# Fitting a helical minibinder to MntR

The site on MntR, a bacterial transcriptional regulator, is a largely hydrophobic helical surface, rich in phenylalanine, leucine and isoleucine and interspersed with charged residues. A binder has to cover this uneven nonpolar patch while accommodating the polar groups around it.

Target: MEEKLSKSLEDYLEAILIIKKQKGEVRVKDLMSFFNYKVSSVNQAIKQLKAKELVEHESYGNIKLTEKGKNLAKQVYKKHTLLVEFLSSILQIEQNIAERDACSFEHFIHEETYRKFKKMVKFFNKNTECLKLLQKIIGEEK

Starting binder: NKKEKEKILEELFEKLVKKVKRAKRYVKRGRRSGSSKEQEENYLKAINEYIEIYEIFQQILQVLEQ

Co-folded model of the target and the binder:
């Protein structure tokens, strides 16, 4: 039985994945800047993630995702990006608001819901006439 | 056959509009929610409504292809 990870710790895993893609390496200071958090908060989160075998971190070294940590980080990241695309491109919600809304509920989406949602987003991206009609209906309901 | 097709499309459009109204309401409630549990509940309902909206669009396309 796997213990469900807290929203905060999932945010850290996702951030580590993003920073790794951007900079090639991840250090405590990178996470401090990413979240605008104090070093004590970041160190506590890394300690918890290390205890769960989701990250590896040597003193003064880089933070690295384990294979388990990478898989969890990817699951959160794919849901985040899909939600942002839906909210911004399909629903035409302003990008900053879409990012905040996506962060708020990406952790609650089960895999089956994600798969159906992904098909829906792909459908609207491919069928622009349906997308325009949806957006027109949405705009008229102010 | 053309008249029947138009009737089916009209019914699908009415259902579509109703679900869009409901979906927008859930998104708005989720955005304004004060608790994490209430936010989760409303956002999940919104997602399910948009999945059903997508299914209605698929039905519309199937009718148009006939």
């Amino acid at each position: 039985m796997e213990e469900k990870l807290s929203k905060s710790l999932e945010d850290y895993l996702e951030a580590i994945l993003i920073i790794k893609k951007q900079k090639g390496e991840v250090r405590v200071k990178d996470l401090m800047s990413f979240f605008n958090y104090k070093v004590s908060s970041v160190n506590q989160a890394i300690k918890q993630l290390k205890a769960k075998e989701l990250v590896e971190h040597e003193s003064y070294g880089n933070i690295k995702l384990t294979e388990k940590g990478k898989n969890l980080a990817k699951q959160v990241y794919k849901k985040h990006t899909l939600l942002v695309e839906f909210l911004s491109s399909i629903l035409q919600i302003e990008q900053n608001i879409a990012e905040r809304d996506a962060c708020s509920f990406e952790h609650f989406i089960h895999e089956e819901t994600y798969r159906k949602f992904k098909k829906m987003v792909k459908f609207f991206n491919k069928n622009t006439e349906c997308l325009k009609l949806l957006q027109k209906i949405i705009g008229e309901e102010k | 056959n053309k008249k029947e097709k138009e009737k089916i499309l009209e019914e699908l459009f009415e259902k579509l509009v109703k679900k869009v109204k409901r979906a927008k309401r859930y998104v708005k409630r989720g955005r304004r929610s004060g608790s994490s549990k209430e936010q989760e509940e409303n956002y999940l309902k919104a997602i399910n409504e948009y999945i059903e909206i997508y299914e209605i669009f698929q039905q519309i396309l199937q009718v148009l292809e006939q």

All structures and binding effects described here are computed predictions, not measurements. Each design is compared with its parent, the best design so far. Below, residues numbered up to 66 belong to the two-helix binder, and higher numbers to the target.

## 1. Y43F

Y43F is predicted to impair binding. In the parent, Tyr43 on helix 2 rests against target Phe105 and hydrogen-bonds to Asp101. Phenylalanine lacks the hydroxyl for that bond, a possible cause, though the model cannot place this design confidently.

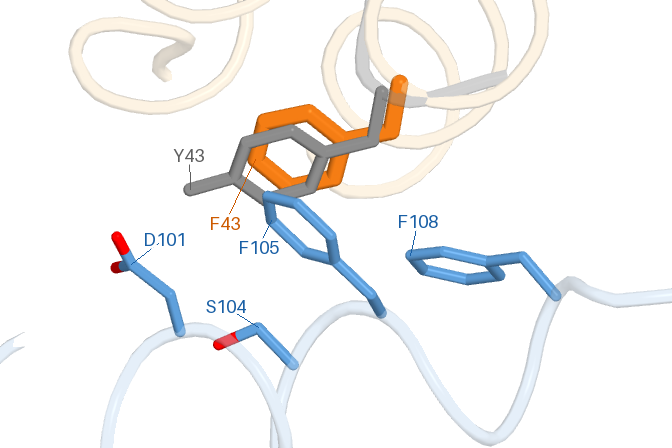
Y43F near Asp101, Ser104, Phe105 and Phe108, with the old side chain gray, the new one orange and target residues blue. In every panel, a dashed line is a polar contact in that particular model; the discussion ignores those that don't recur across predictions.

## 2. Y43F+Y54F

Y43F+Y54F ranks lower than the parent. Tyr54, farther along helix 2, lies against target Lys119, Met120, Phe123 and Phe124. No reliable pose emerges, and since Y43F is unfavorable alone, this says little about Y54F.

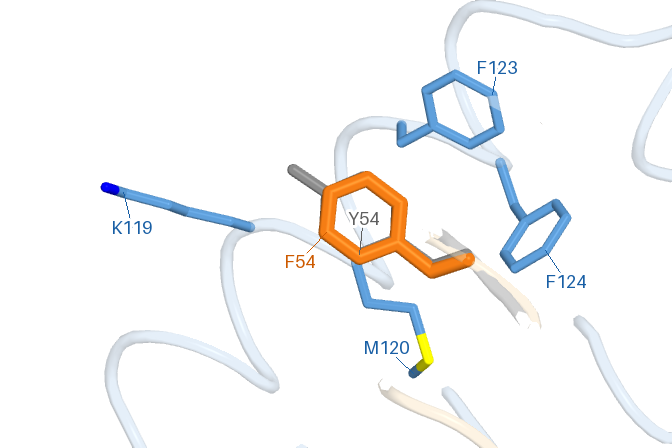
Y54F beside target Lys119, Met120, Phe123 and Phe124.

## 3. K24L

With K24L, predicted affinity is much lower. Lys24 on helix 1 packs against target Ile138 and Glu141 and hydrogen-bonds to their backbone. Leucine cannot donate such bonds from its side chain, which may explain both the drop and the uncertain pose.

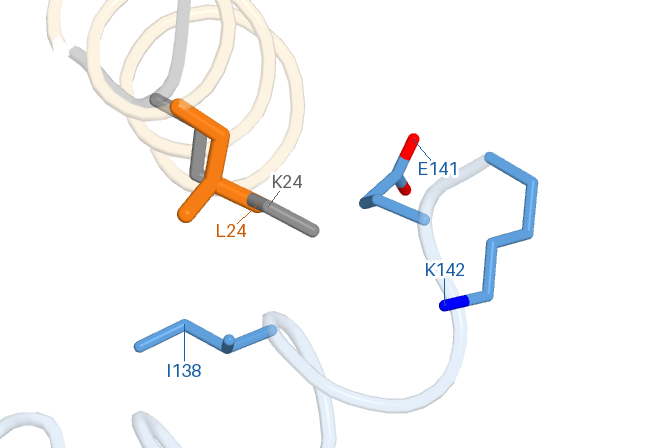
K24L near target Ile138, Glu141 and Lys142.

## 4. R31L+F57W

R31L+F57W scores far below the parent. Arg31 on helix 1 forms a salt bridge with target Asp101, while Phe57 on helix 2 nestles among Phe123, Phe124, Cys130, Leu133 and Leu134. Losing the charge or crowding the ring's space could each be responsible; the pose is too uncertain to tell.

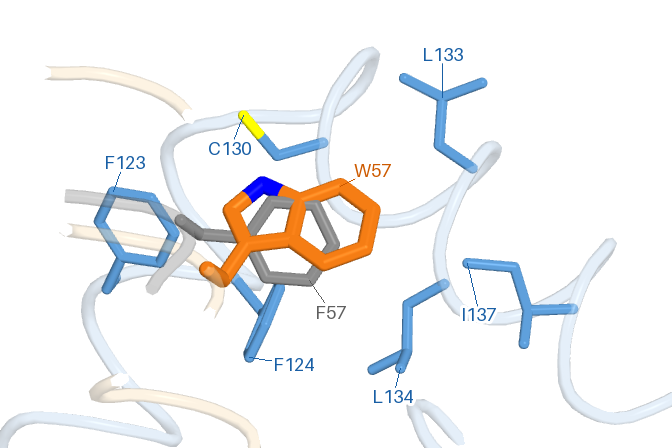
F57W among target Phe123, Phe124, Cys130, Leu133, Leu134 and Ile137.

## 5. F13K+Y54F

F13K+Y54F is predicted to improve binding. On helix 1, Phe13 touches target Leu133, whereas Lys13 lies against Ile137. Phe54 keeps Met120, Phe123 and Phe124 but leaves Lys119. Neighboring contacts shift too: Leu16 trades Ile137 for Leu134 and Ile138, and Lys24 loses its bond to Ile138.

A ring without a hydroxyl may suit these nonpolar neighbors, but neither replacement is isolated. Both carry forward in the new parent.

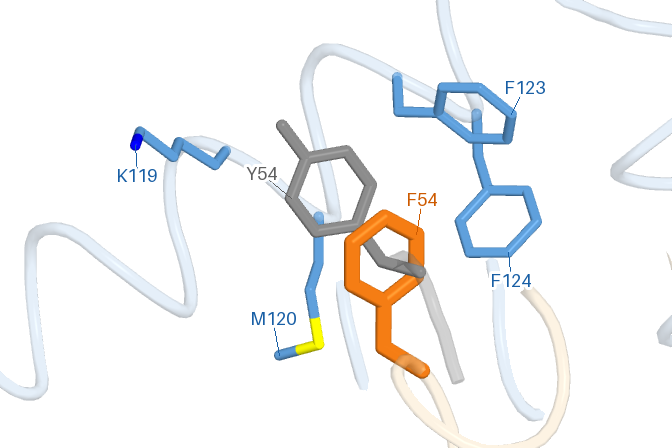
Y54F with target Lys119, Met120, Phe123 and Phe124.

## 6. F54Y+F57K

F54Y+F57K ranks far lower, and its placement is unreliable. It restores the hydroxyl at 54 and puts a charge where Phe57 meets target Phe124, Cys130, Leu133 and Leu134. Burying lysine there would probably be costly, although the reversion may contribute.

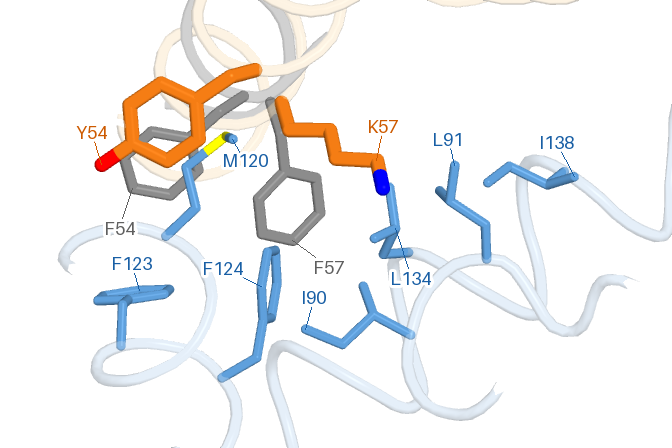
F54Y+F57K laid onto the parent's pose, near target Leu91, Met120, Phe123, Phe124 and Leu134.

## 7. L61H+L64M

Predicted affinity is higher with L61H+L64M. Near the end of helix 2, Leu61 contacts target Phe123 and Cys130; histidine keeps Phe123 and gains a hydrogen bond to the loop residue Asn127. Position 64 only grazes the target, at Leu133 before and Glu129 after. On helix 1, Lys13 moves to Leu133 and Leu16 returns to Ile137.

The new bond is a plausible cause, though untested alone. This design becomes the parent.

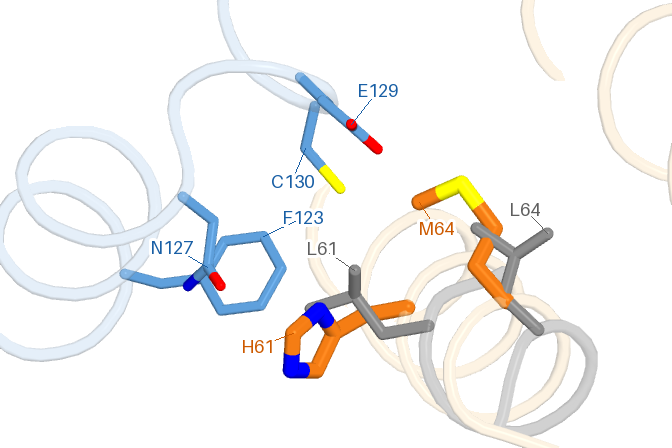
L61H+L64M near target Phe123, Asn127, Glu129 and Cys130, with the old binder laid onto the new pose.

## 8. I47M

I47M ranks about level with the parent. On helix 2, methionine covers the same target residues as isoleucine: Phe105, Ile109 and Phe117. This spot appears to accept either a branched or an unbranched hydrophobic chain. Ile47 stays.

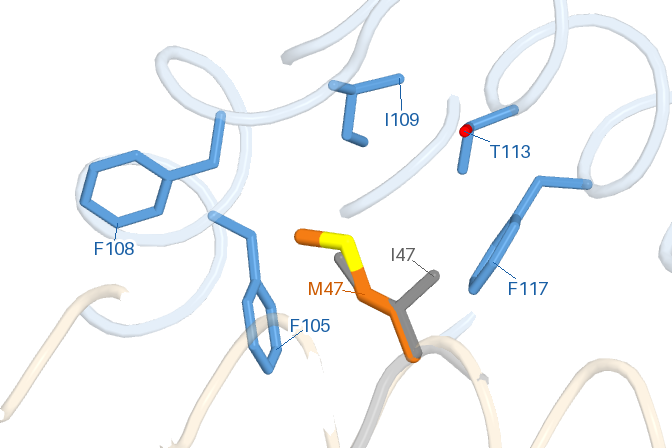
I47M near target Phe105, Phe108, Ile109, Thr113 and Phe117.

## 9. Y43L

Y43L is predicted to impair binding severely. In this parent, Tyr43 packs against target Ser104, Phe105 and Phe108, without the earlier Asp101 bond. Leucine keeps the phenylalanines but loses Ser104. Taken with Y43F, this suggests that the position benefits from tyrosine's full reach and polar tip.

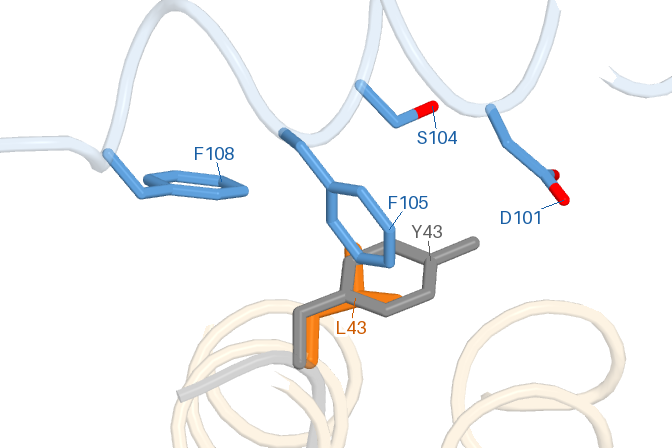
Y43L beside target Asp101, Ser104, Phe105 and Phe108.

## 10. E40I+H61S

E40I+H61S scores far below the parent. Early in helix 2, Ile40 touches target Phe108 just as Glu40 does, but little Ser61 gives up both Phe123 and the Asn127 bond. Tyr43 also leaves Ser104 and Phe108 while regaining its Asp101 bond. The loss at 61 is the more obvious suspect, though the replacements cannot be separated.

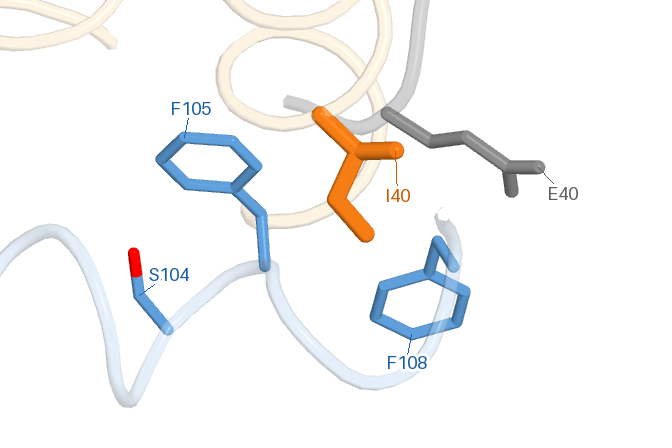
E40I near target Ser104, Phe105 and Phe108.

## 11. E40A+F54H

For E40A+F54H, predicted affinity is lower. Ala40 still meets target Phe108, and His54 matches the parent's contacts with Lys119, Met120 and Phe123. Elsewhere, Lys13, Val17 and Tyr43 lose Leu133, Ile137 and Ser104, respectively. A polar ring may fit less well at 54, but the retained contacts leave the cause open.

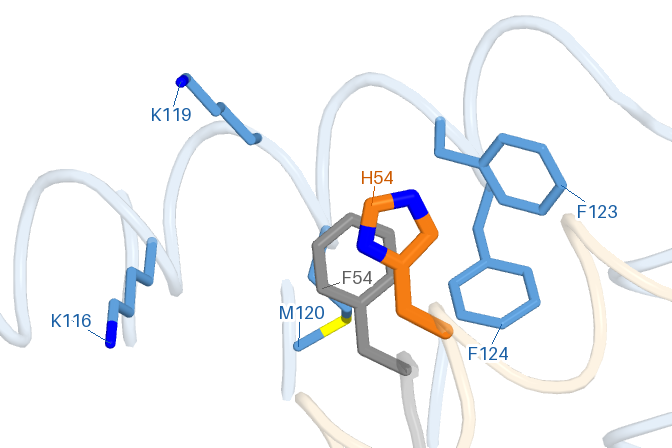
F54H among target Lys116, Lys119, Met120, Phe123 and Phe124.

## 12. Y50W

Y50W ranks higher than the parent. Tyr50, midway along helix 2, contacts target Phe86 and Leu91. Tryptophan keeps these and extends to Leu87, Phe105 and Phe117, so its larger ring probably fills the hydrophobic recess more completely. Meanwhile, Lys24 gains packing against Ile138 and Leu44 leaves Phe108. Trp50 is carried forward.

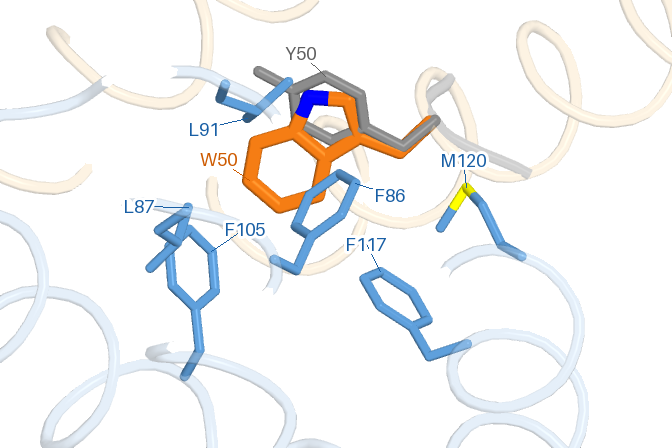
Y50W among target Phe86, Leu87, Leu91, Phe105, Phe117 and Met120.

## 13. I47M+I51L

I47M+I51L leaves predicted affinity essentially unchanged. Met47 again covers target Phe105, Ile109 and Phe117, and one turn along, Leu51 matches isoleucine against Lys116 and Phe117. These similar nonpolar chains seem interchangeable here, and the parent is kept.

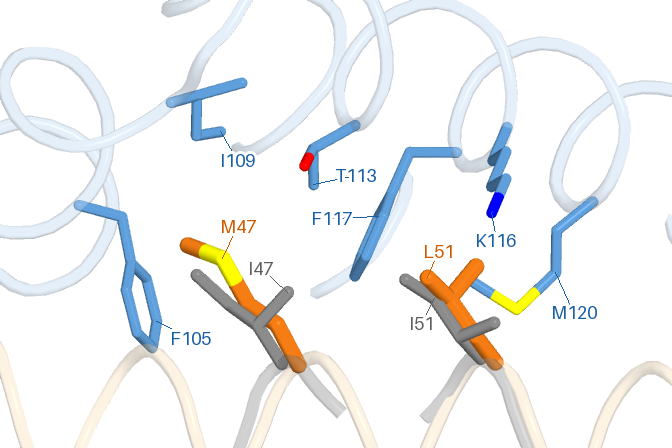
I47M+I51L near target Phe105, Ile109, Lys116 and Phe117.

## 14. W50L+F57N

With W50L+F57N, the design ranks far lower and has no dependable pose. Leucine offers less surface to the recess around target Phe86, and asparagine brings a polar amide to the cluster around Phe124 and Leu134. Either change could undermine the hydrophobic interface.

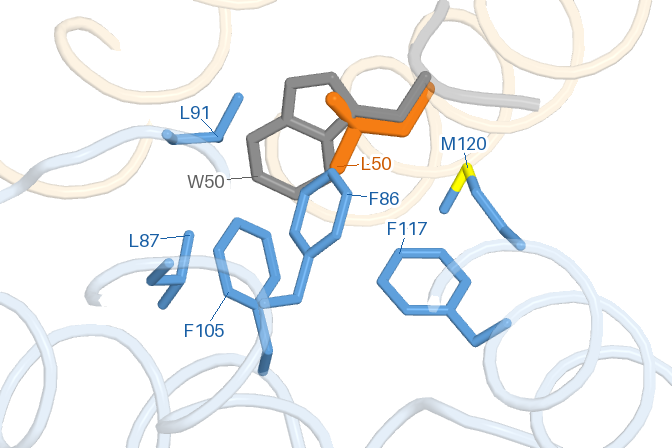
W50L near target Phe86, Leu87, Leu91, Phe105 and Phe117.

## 15. K13L+R31K

K13L+R31K is predicted to impair binding sharply. Yet Leu13 still touches target Leu133, and Lys31 retains the salt bridge to Asp101. Arginine's broader charged group or lysine's polarity at 13 might matter, but the contacts do not explain the drop.

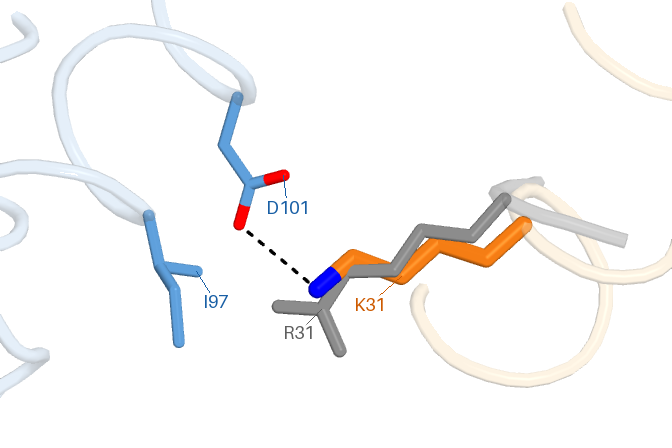
R31K beside target Ile97 and Asp101.

## 16. L16A+I47M

L16A+I47M scores about the same as the parent. On helix 1, Ala16 only brushes target Ile137, which leucine packs against, while Met47 keeps the usual partners. Trp50, Gln58 and Ile60 pick up Ile138, Phe123 and Leu133, respectively, and Lys24 loses its packing with Ile138. Leu16 seems dispensable, perhaps through compensation, but neither replacement is retained.

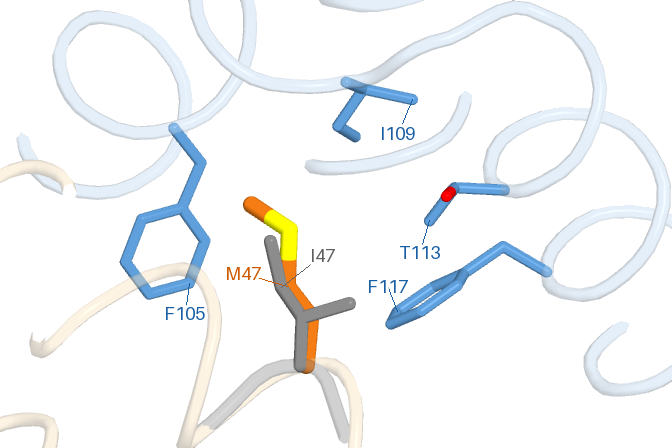
I47M with target Phe105, Ile109, Thr113 and Phe117.

## The best design

Design 12 is the best overall, carrying F13K+Y50W+Y54F+L61H+L64M. It ranks far higher than the starting binder, and its interface is predicted with confidence.

Final binder: NKKEKEKILEELKEKLVKKVKRAKRYVKRGRRSGSSKEQEENYLKAINEWIEIFEIFQQIHQVMEQ

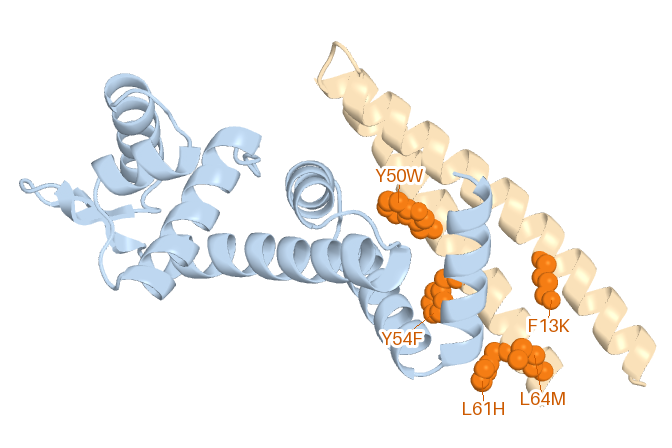
The final complex, with the target pale blue, the binder pale orange and side chains that differ from the start as orange spheres.

## What MntR wants from a binder

The predictions favor an aromatic face on helix 2: tryptophan at 50 for the recess around target Phe86, and tyrosine at 43 beside Ser104 and Phe105. They also support phenylalanine at 54 and 57 around Phe123, and histidine at 61 reaching Asn127, although this evidence comes from paired replacements. Medium-sized hydrophobic chains serve at 47 and 51.

On helix 1, they favor Lys24 against the backbone of target Ile138 and, less certainly, Arg31 opposite Asp101 and lysine at 13. Position 16 tolerates a smaller side chain.

The predictions argue against leucine at 24 and phenylalanine or leucine at 43. Every design that replaces Phe57 or Arg31, or shrinks residue 50 or 61, also ranks far lower, always with a second replacement present. Extra hydrophobic bulk appears useful where the target has room for it, while the surrounding polar groups still call for polar partners.